A helical minibinder for a Haloprofundus RiPP protein

The site on the CGCGG family rSAM-modified RiPP protein from Haloprofundus is a stretch of strands and loops where charged and polar side chains lie among a few nonpolar ones. Such a surface poses a problem of exchange: its polar groups are already well served by water, and a binder must compensate for the water it displaces.

Target sequence: MTSVTHDEVESITDRVHHNSWSANLEKPQHAADRELVVAQAKDAVEHTASDHHVNLVTHGDHGHPETYLFAELEAAFGNDATWEYVEQCGCGGHVTRVHVQ

Starting minibinder, 94 residues: HKRLMTKKDIEYLRKELERLYRLIKEAKKKGDKKALRKYIRQMQRLLRYFQKNYGDKDAFYDVIDELDDHAQRMVYRVLSYDTEEELDAFAERL

This is the structural model for those sequences.
Amino acid sequence: MTSVTHDEVESITDRVHHNSWSANLEKPQHAADRELVVAQAKDAVEHTASDHHVNLVTHGDHGHPETYLFAELEAAFGNDATWEYVEQCGCGGHVTRVHVQ
Amino acid sequence: HKRLMTKKDIEYLRKELERLYRLIKEAKKKGDKKALRKYIRQMQRLLRYFQKNYGDKDAFYDVIDELDDHAQRMVYRVLSYDTEEELDAFAERL
């Protein structure tokens, strides 16, 4: 399944997370669609309560998230969140930790 | 009608998730793909059991969200797969 239009993306979670959590963005559909990764990363941040974080685990096929994801996070959440790169997992996914203020 | 998680249920879930994560980590270090698939399937079955038999979503996710970071990430990966085929493919990539 490819992504819907960039205005309507299936949510990565069915709840607002009131503690820190992790979003898996390295499934096969994410490998095929970087735009889906970006859209669901934003959705994951939007479903994270203030004073908590979400680990965005992005598919390694899109390279380091600083090249495509960080600008999108700045545009959407620059006043409401901070983030740092954590590591590349053994599975090849890259971990960006987003702290919601 | 689903029951609420008791303190014993919460402690059991946390301890089992931590135990299974350690076993997964050891199996990955040894390159033991058969053991890796086994423990990942056991983790999924444990998670699905609690989701099916308890109506206490908040307690369930609180346990997961309080795990050590690496264990938490593994649990959310396992939760993200809907079929055993997808889960086995994930295990092969580890």

The starting design met the target mainly through its third and fourth helices. Each variant was made from the best design so far, called the reference, and compared with it. All structures and effects were computed, by predicting the complexes and comparing their interfaces, and none was measured.

1. Leu79→Ile, in helix 4, left predicted binding unchanged. Neither isomer kept a steady hold on the target, so moving the side-chain branch apparently mattered little, although binder Arg73 lost its packing against target Val95.

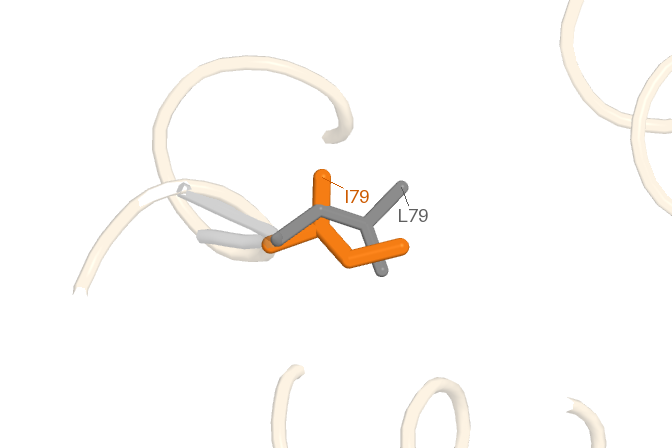
Leu79→Ile, with the old side chain gray and the new one orange; target residues, blue in close-ups, are here too distant to be drawn. Each close-up shows one of several predicted models, with close polar atoms joined by dashes; the text follows the consensus of the predictions, so the two can differ.

2. His1→Gln was expected neither to help nor to hurt. This residue sat in the binder's N-terminal loop and made no lasting contact with the target in either form.

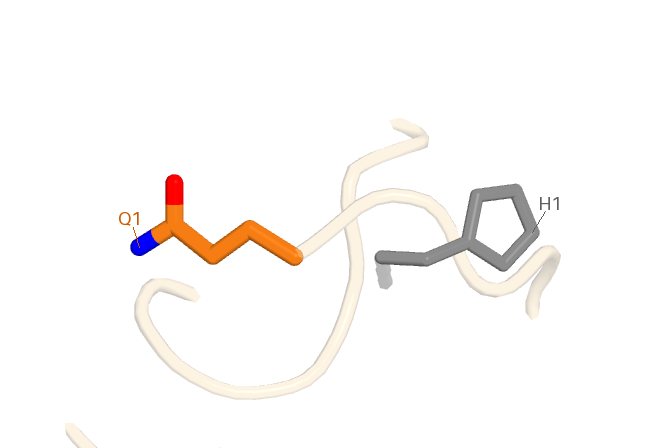
His1→Gln, with the old binder laid onto the new pose and no target residue near enough to draw.

3. Tyr76→Phe, in helix 4, made no appreciable difference to predicted binding. Without its hydroxyl, the ring left target His17 but still lay against Trp21 and Ser22, while contacts elsewhere were both gained and lost. The hydroxyl therefore appeared dispensable.

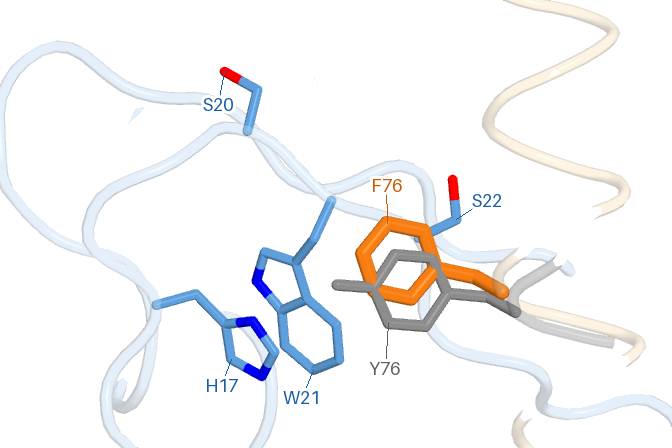
Tyr76→Phe beside target His17, Ser20, Trp21 and Ser22.

4. Asp69→Ser, in helix 4, was predicted to destabilize the complex. The aspartate had formed a hydrogen bond to target Asn55 and a salt bridge to target Arg97. Serine, shorter and neutral, only grazed them, which probably accounted for the loss.

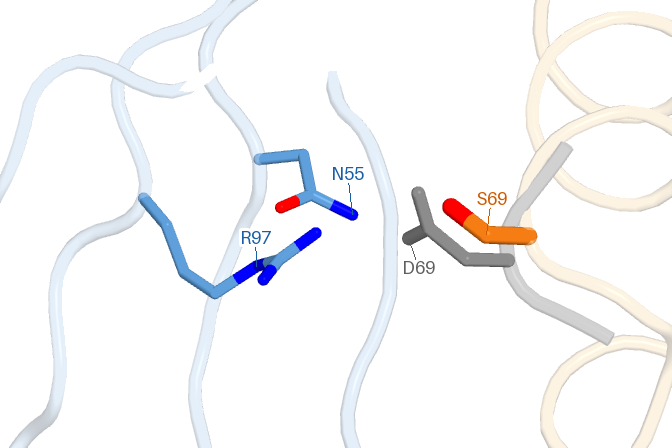
Asp69→Ser with target Asn55 and Arg97.

5. Ser80→Leu, at the end of helix 4, greatly reduced predicted binding. Serine had nestled against target Asn24, hydrogen-bonding to it, and made a backbone hydrogen bond with target Lys27. The variant could not be placed reliably on the target, so its contacts were unknown; a bulky nonpolar group plausibly fitted this polar spot poorly.

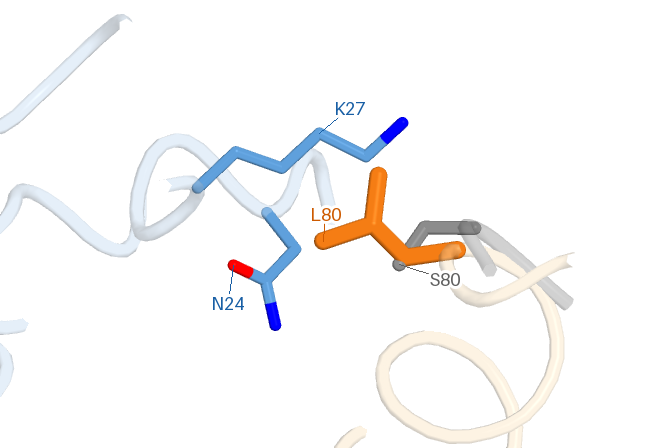
Ser80→Leu with target Asn24 and Lys27.

6. Tyr61→Gln, in helix 3, was expected to give a weaker binder. Glutamine still rested on target Arg15, as tyrosine had, but packing against target His17, Lys27 and Val95 was lost elsewhere. An amide may offer arginine a poorer surface than a broad aromatic ring does.

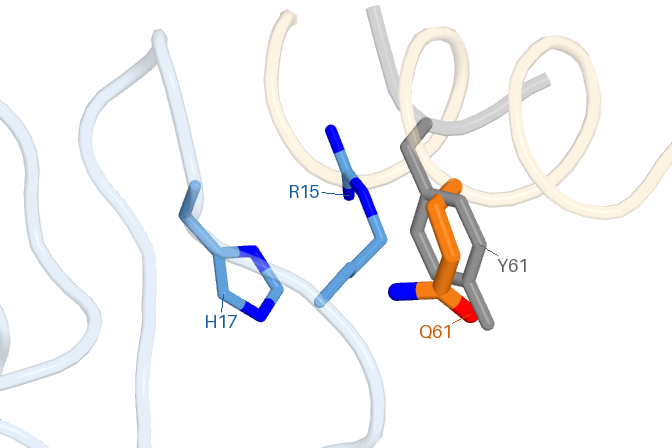
Tyr61→Gln near target Arg15 and His17.

7. Asp69→Asn reduced predicted binding. The amide, similar in size to the carboxylate, preserved the hydrogen bond to target Asn55 but gave up the salt bridge to target Arg97. Together with the serine variant, this pointed to negative charge as the valuable property here.

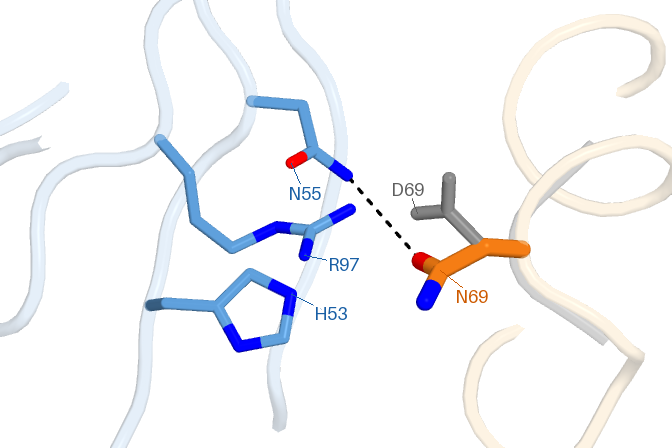
Asp69→Asn with target His53, Asn55 and Arg97.

8. With Tyr61→Phe, predicted binding was unchanged. Phenylalanine lay against target Arg15 as tyrosine had. Set beside the glutamine result, this suggested that the ring mattered more than its polar tip.

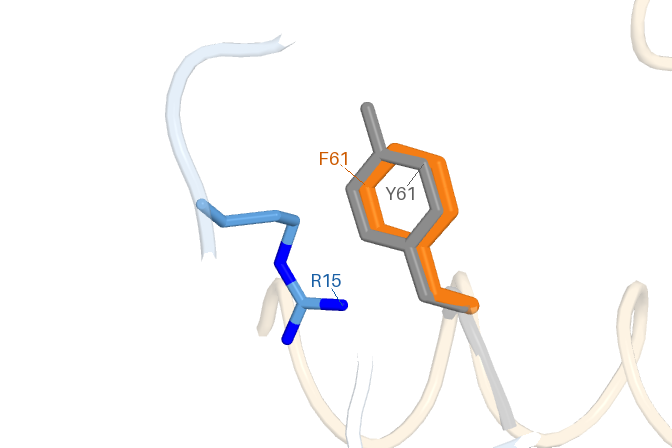
Tyr61→Phe beside target Arg15.

9. Lys28→His, in helix 1, was predicted to be neutral. The lysine had merely brushed target Gly90 and Cys91, so there was apparently little to lose when histidine made no steady contact.

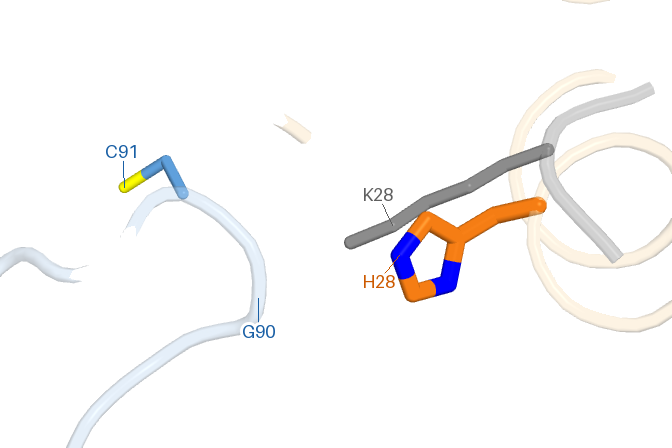
Lys28→His near target Gly90 and Cys91.

10. Tyr61→Arg was expected to hurt. Packing against target Arg15 persisted, but now brought positive charges together. The salt bridges from binder Lys57 to target Asp14 and from binder Asp58 to target Arg15 also disappeared. Repulsion probably added to the cost of removing the ring.

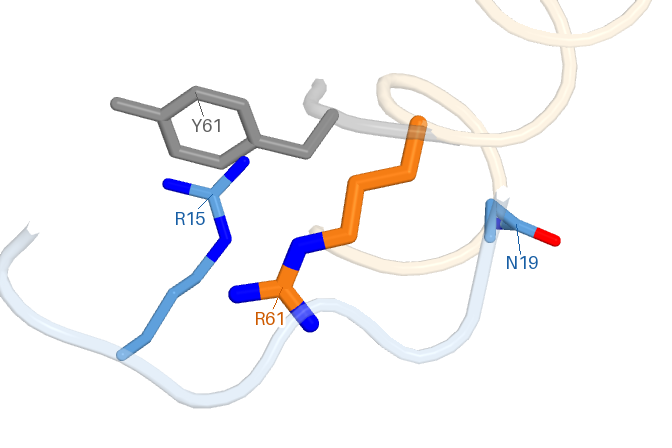
Tyr61→Arg with target Arg15 and Asn19.

11. His70→Lys, in helix 4, did not shift predicted binding. Like histidine, lysine made only glancing contact with target Glu87. A complementary charge was now nearby, but no salt bridge formed.

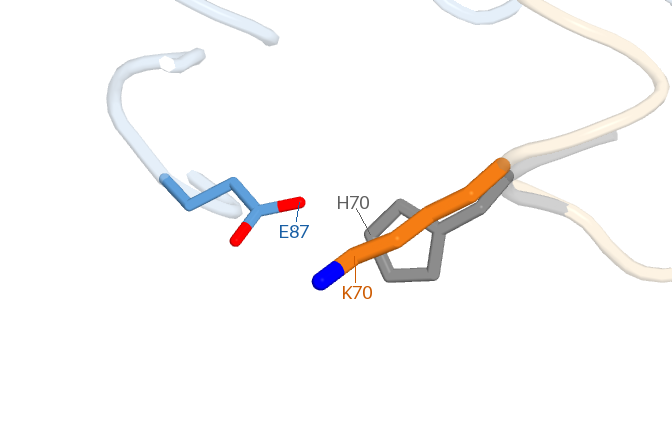
His70→Lys near target Glu87.

12. Arg73→Ala, in helix 4, was predicted to destabilize the complex severely. Despite lying near the like charge of target Arg97, the arginine had paired with target Glu87 and packed against Asn55 and Val95. A methyl group could hardly replace that reach and charge, although the variant's placement was too uncertain to show its contacts.

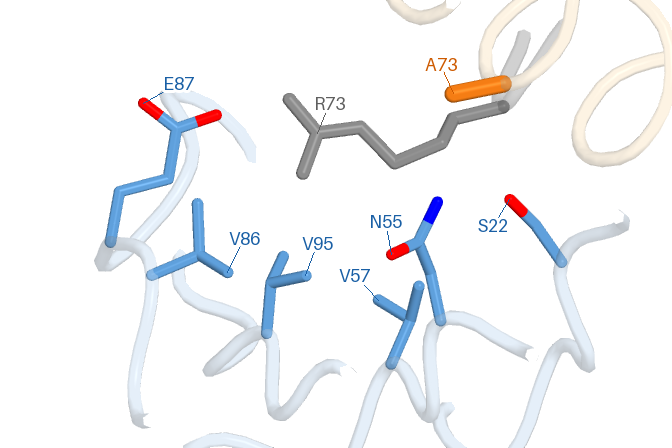
Arg73→Ala among target Ser22, Asn55, Val57, Val86, Glu87 and Val95.

13. Lys57→Leu in helix 3, combined with Arg73→Gly, left predicted binding about the same. Leucine lost the salt bridge to target Asp14, and glycine gave up the arginine's contacts, scarcely reaching target Ser22. Binder Tyr81 gained a hydrogen bond to target Asn24, but binder Asp58 and Gln72 lost interactions. The contacts did not explain why this pair was tolerated when Ala73 was not. The starting design remained the reference.

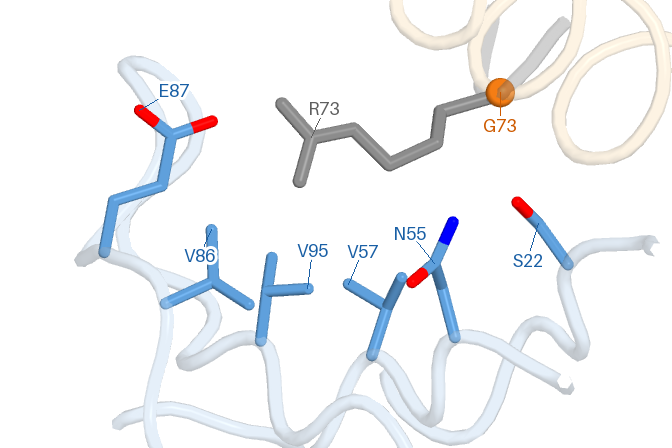
Arg73→Gly, from the paired substitution, with target Ser22, Asn55, Glu87 and Val95 among the residues drawn.

14. Asp65→Glu in helix 3 and Asp82→Lys in a loop together improved predicted binding, and the variant became the reference. Asp65 had rested against target Asn19 and Ser20. Longer by a methylene, glutamate kept that packing and extended it to target His17 and Trp21, adding a hydrogen bond to His17 and a salt bridge to Arg15. Binder position 82 had no steady contact before or after. The added reach was a plausible cause, but neither substitution was tested alone.

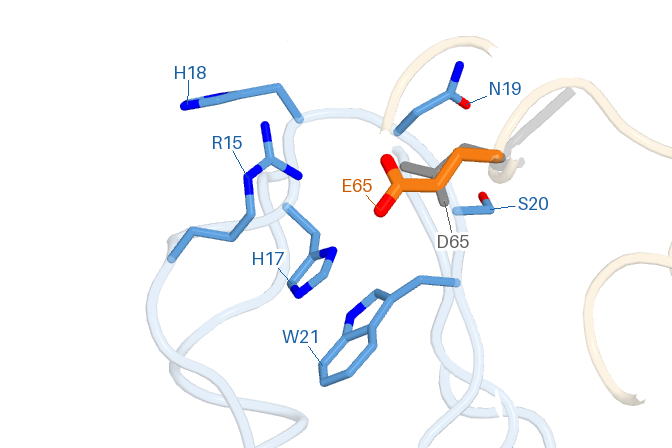
Asp65→Glu with target Arg15, His17, His18, Asn19, Ser20 and Trp21.

15. Arg73→Gly, made alone in the new reference, reduced predicted binding. The salt bridge to target Glu87 and the packing against target Val95 vanished, leaving a faint touch on Ser22, and binder Asp69 lost its hydrogen bond to target Asn55. The earlier tolerance of glycine thus seemed to depend on the surrounding sequence.

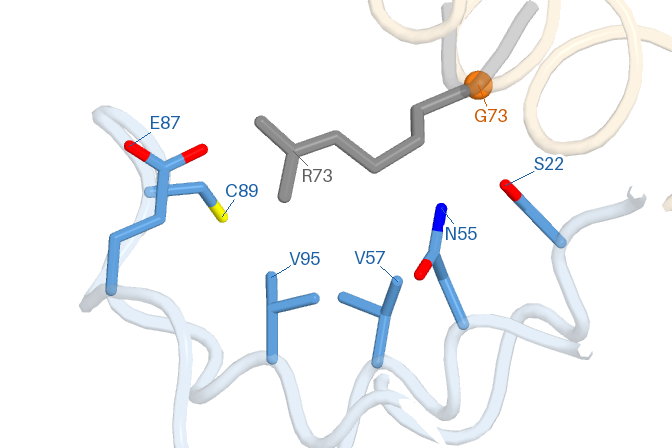
Arg73→Gly with target Ser22, Asn55, Val57, Glu87, Cys89 and Val95.

16. Ser80→Tyr was expected to give a much weaker binder. Tyrosine still touched target Asn24, but the hydrogen bonds to Asn24 and Lys27 were gone, as was the salt bridge from binder Asp58 to target Arg15. As with leucine, a large side chain probably prevented the close approach that serine allowed.

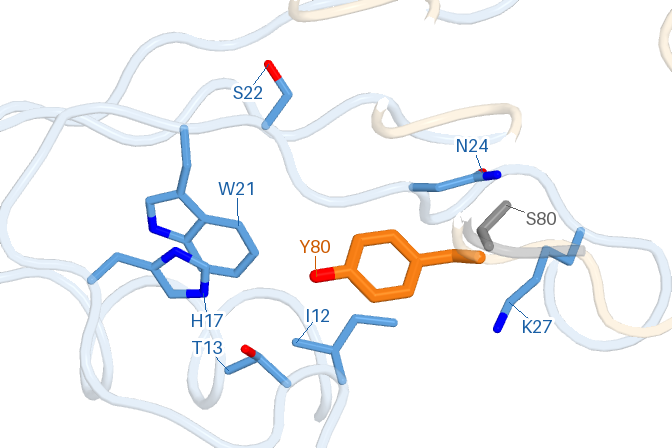
Ser80→Tyr amid target residues including Trp21, Ser22, Asn24 and Lys27.

17. His70→Arg was predicted to stabilize the complex and was carried forward. Arginine formed the salt bridge to target Glu87 that lysine, in the earlier reference, had not, perhaps because its guanidinium reaches farther and offers a broader hydrogen-bonding edge. Helix 3 also changed partners: it gained hydrogen bonds to target Asn19 and the Ser20 backbone, while losing the salt bridge to Asp14, the hydrogen bond to His17 and packing against Trp21.

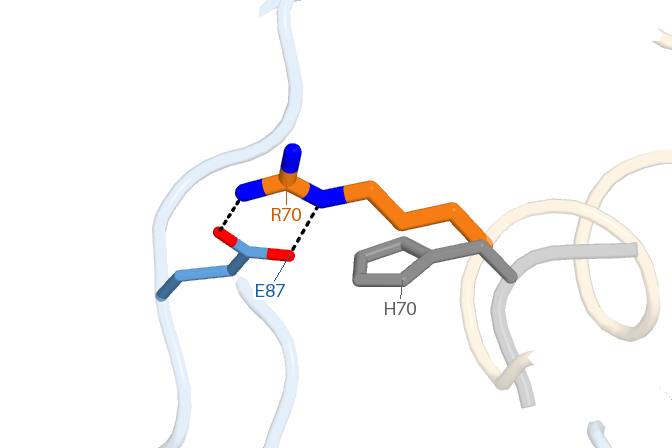
His70→Arg beside target Glu87.

18. Gln72→Asn, in helix 4, was expected to help and joined the reference. The shorter amide kept the hydrogen bond to target Ser22 but no longer lay against Trp21. Binder Glu65 meanwhile traded a hydrogen bond to target Asn19 for one to Ser20. Asparagine may have fitted the gap more comfortably, but the contacts gave no clear reason for the gain.

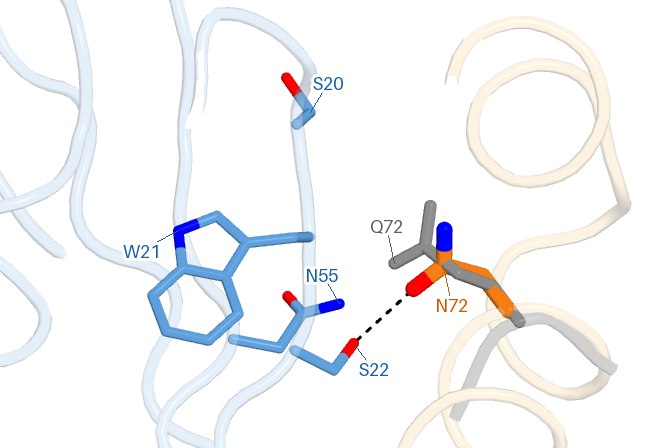
Gln72→Asn with target Ser20, Trp21, Ser22 and Asn55.

19. Arg77→Ser, in helix 4, improved predicted binding and was kept. Arginine had formed a salt bridge with target Glu26, whereas serine only skimmed target Asn24, so no new contact explained the result. Possibly the ion pair had not repaid the cost of confining and desolvating a long side chain.

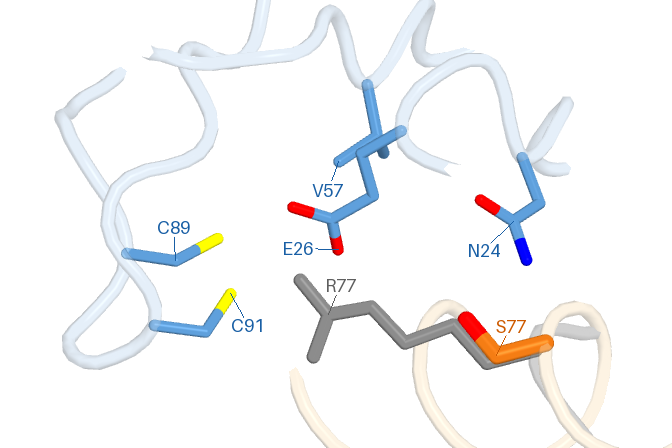
Arg77→Ser with target Asn24, Glu26, Val57, Cys89 and Cys91.

This last variant was the best overall. It carried Asp65→Glu, His70→Arg, Gln72→Asn, Arg77→Ser and Asp82→Lys, its interface was modelled with confidence, and its predicted binding was greatly improved over the start.

Final sequence: HKRLMTKKDIEYLRKELERLYRLIKEAKKKGDKKALRKYIRQMQRLLRYFQKNYGDKDAFYDVIEELDDRANRMVYSVLSYKTEEELDAFAERL

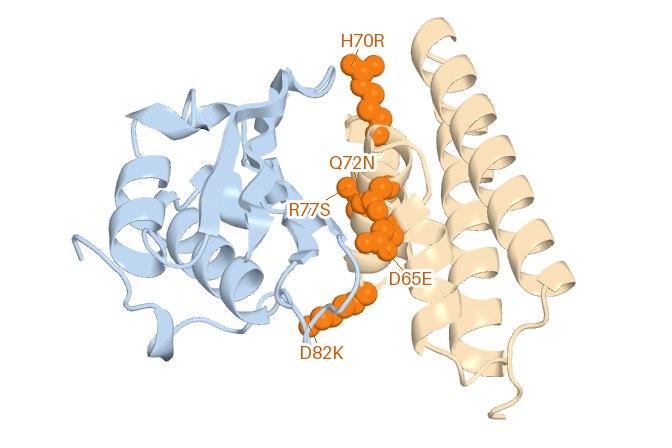
The whole final complex, with the target pale blue, the binder pale orange and the side chains that differ from the start as orange spheres.

Against this target, the predictions favored matched charges along binder helix 4: a carboxylate at position 69 for target Arg97 and Asn55, and arginines at 70 and 73 for target Glu87. In the final complex, binder Arg73 also lay across target Ser22, Asn55, Val57 and Val95. Around this center they favored an aromatic ring at binder position 61 against target Arg15, and accepted either tyrosine or phenylalanine at 76 against target Trp21. Glutamate at 65, introduced together with Lys82, engaged the target loop at Asn19 and Ser20.

Elsewhere on helix 4 they favored compact polar side chains: asparagine at 72 for target Ser22, serine at 80 for target Asn24 and Lys27, and serine at 77 even at the price of a salt bridge. The changes to avoid, by the same predictions, were bulk at binder position 80, loss of the charge at 69, glutamine or arginine in place of the ring at 61 and, in most settings tried, removal of the Arg73 side chain.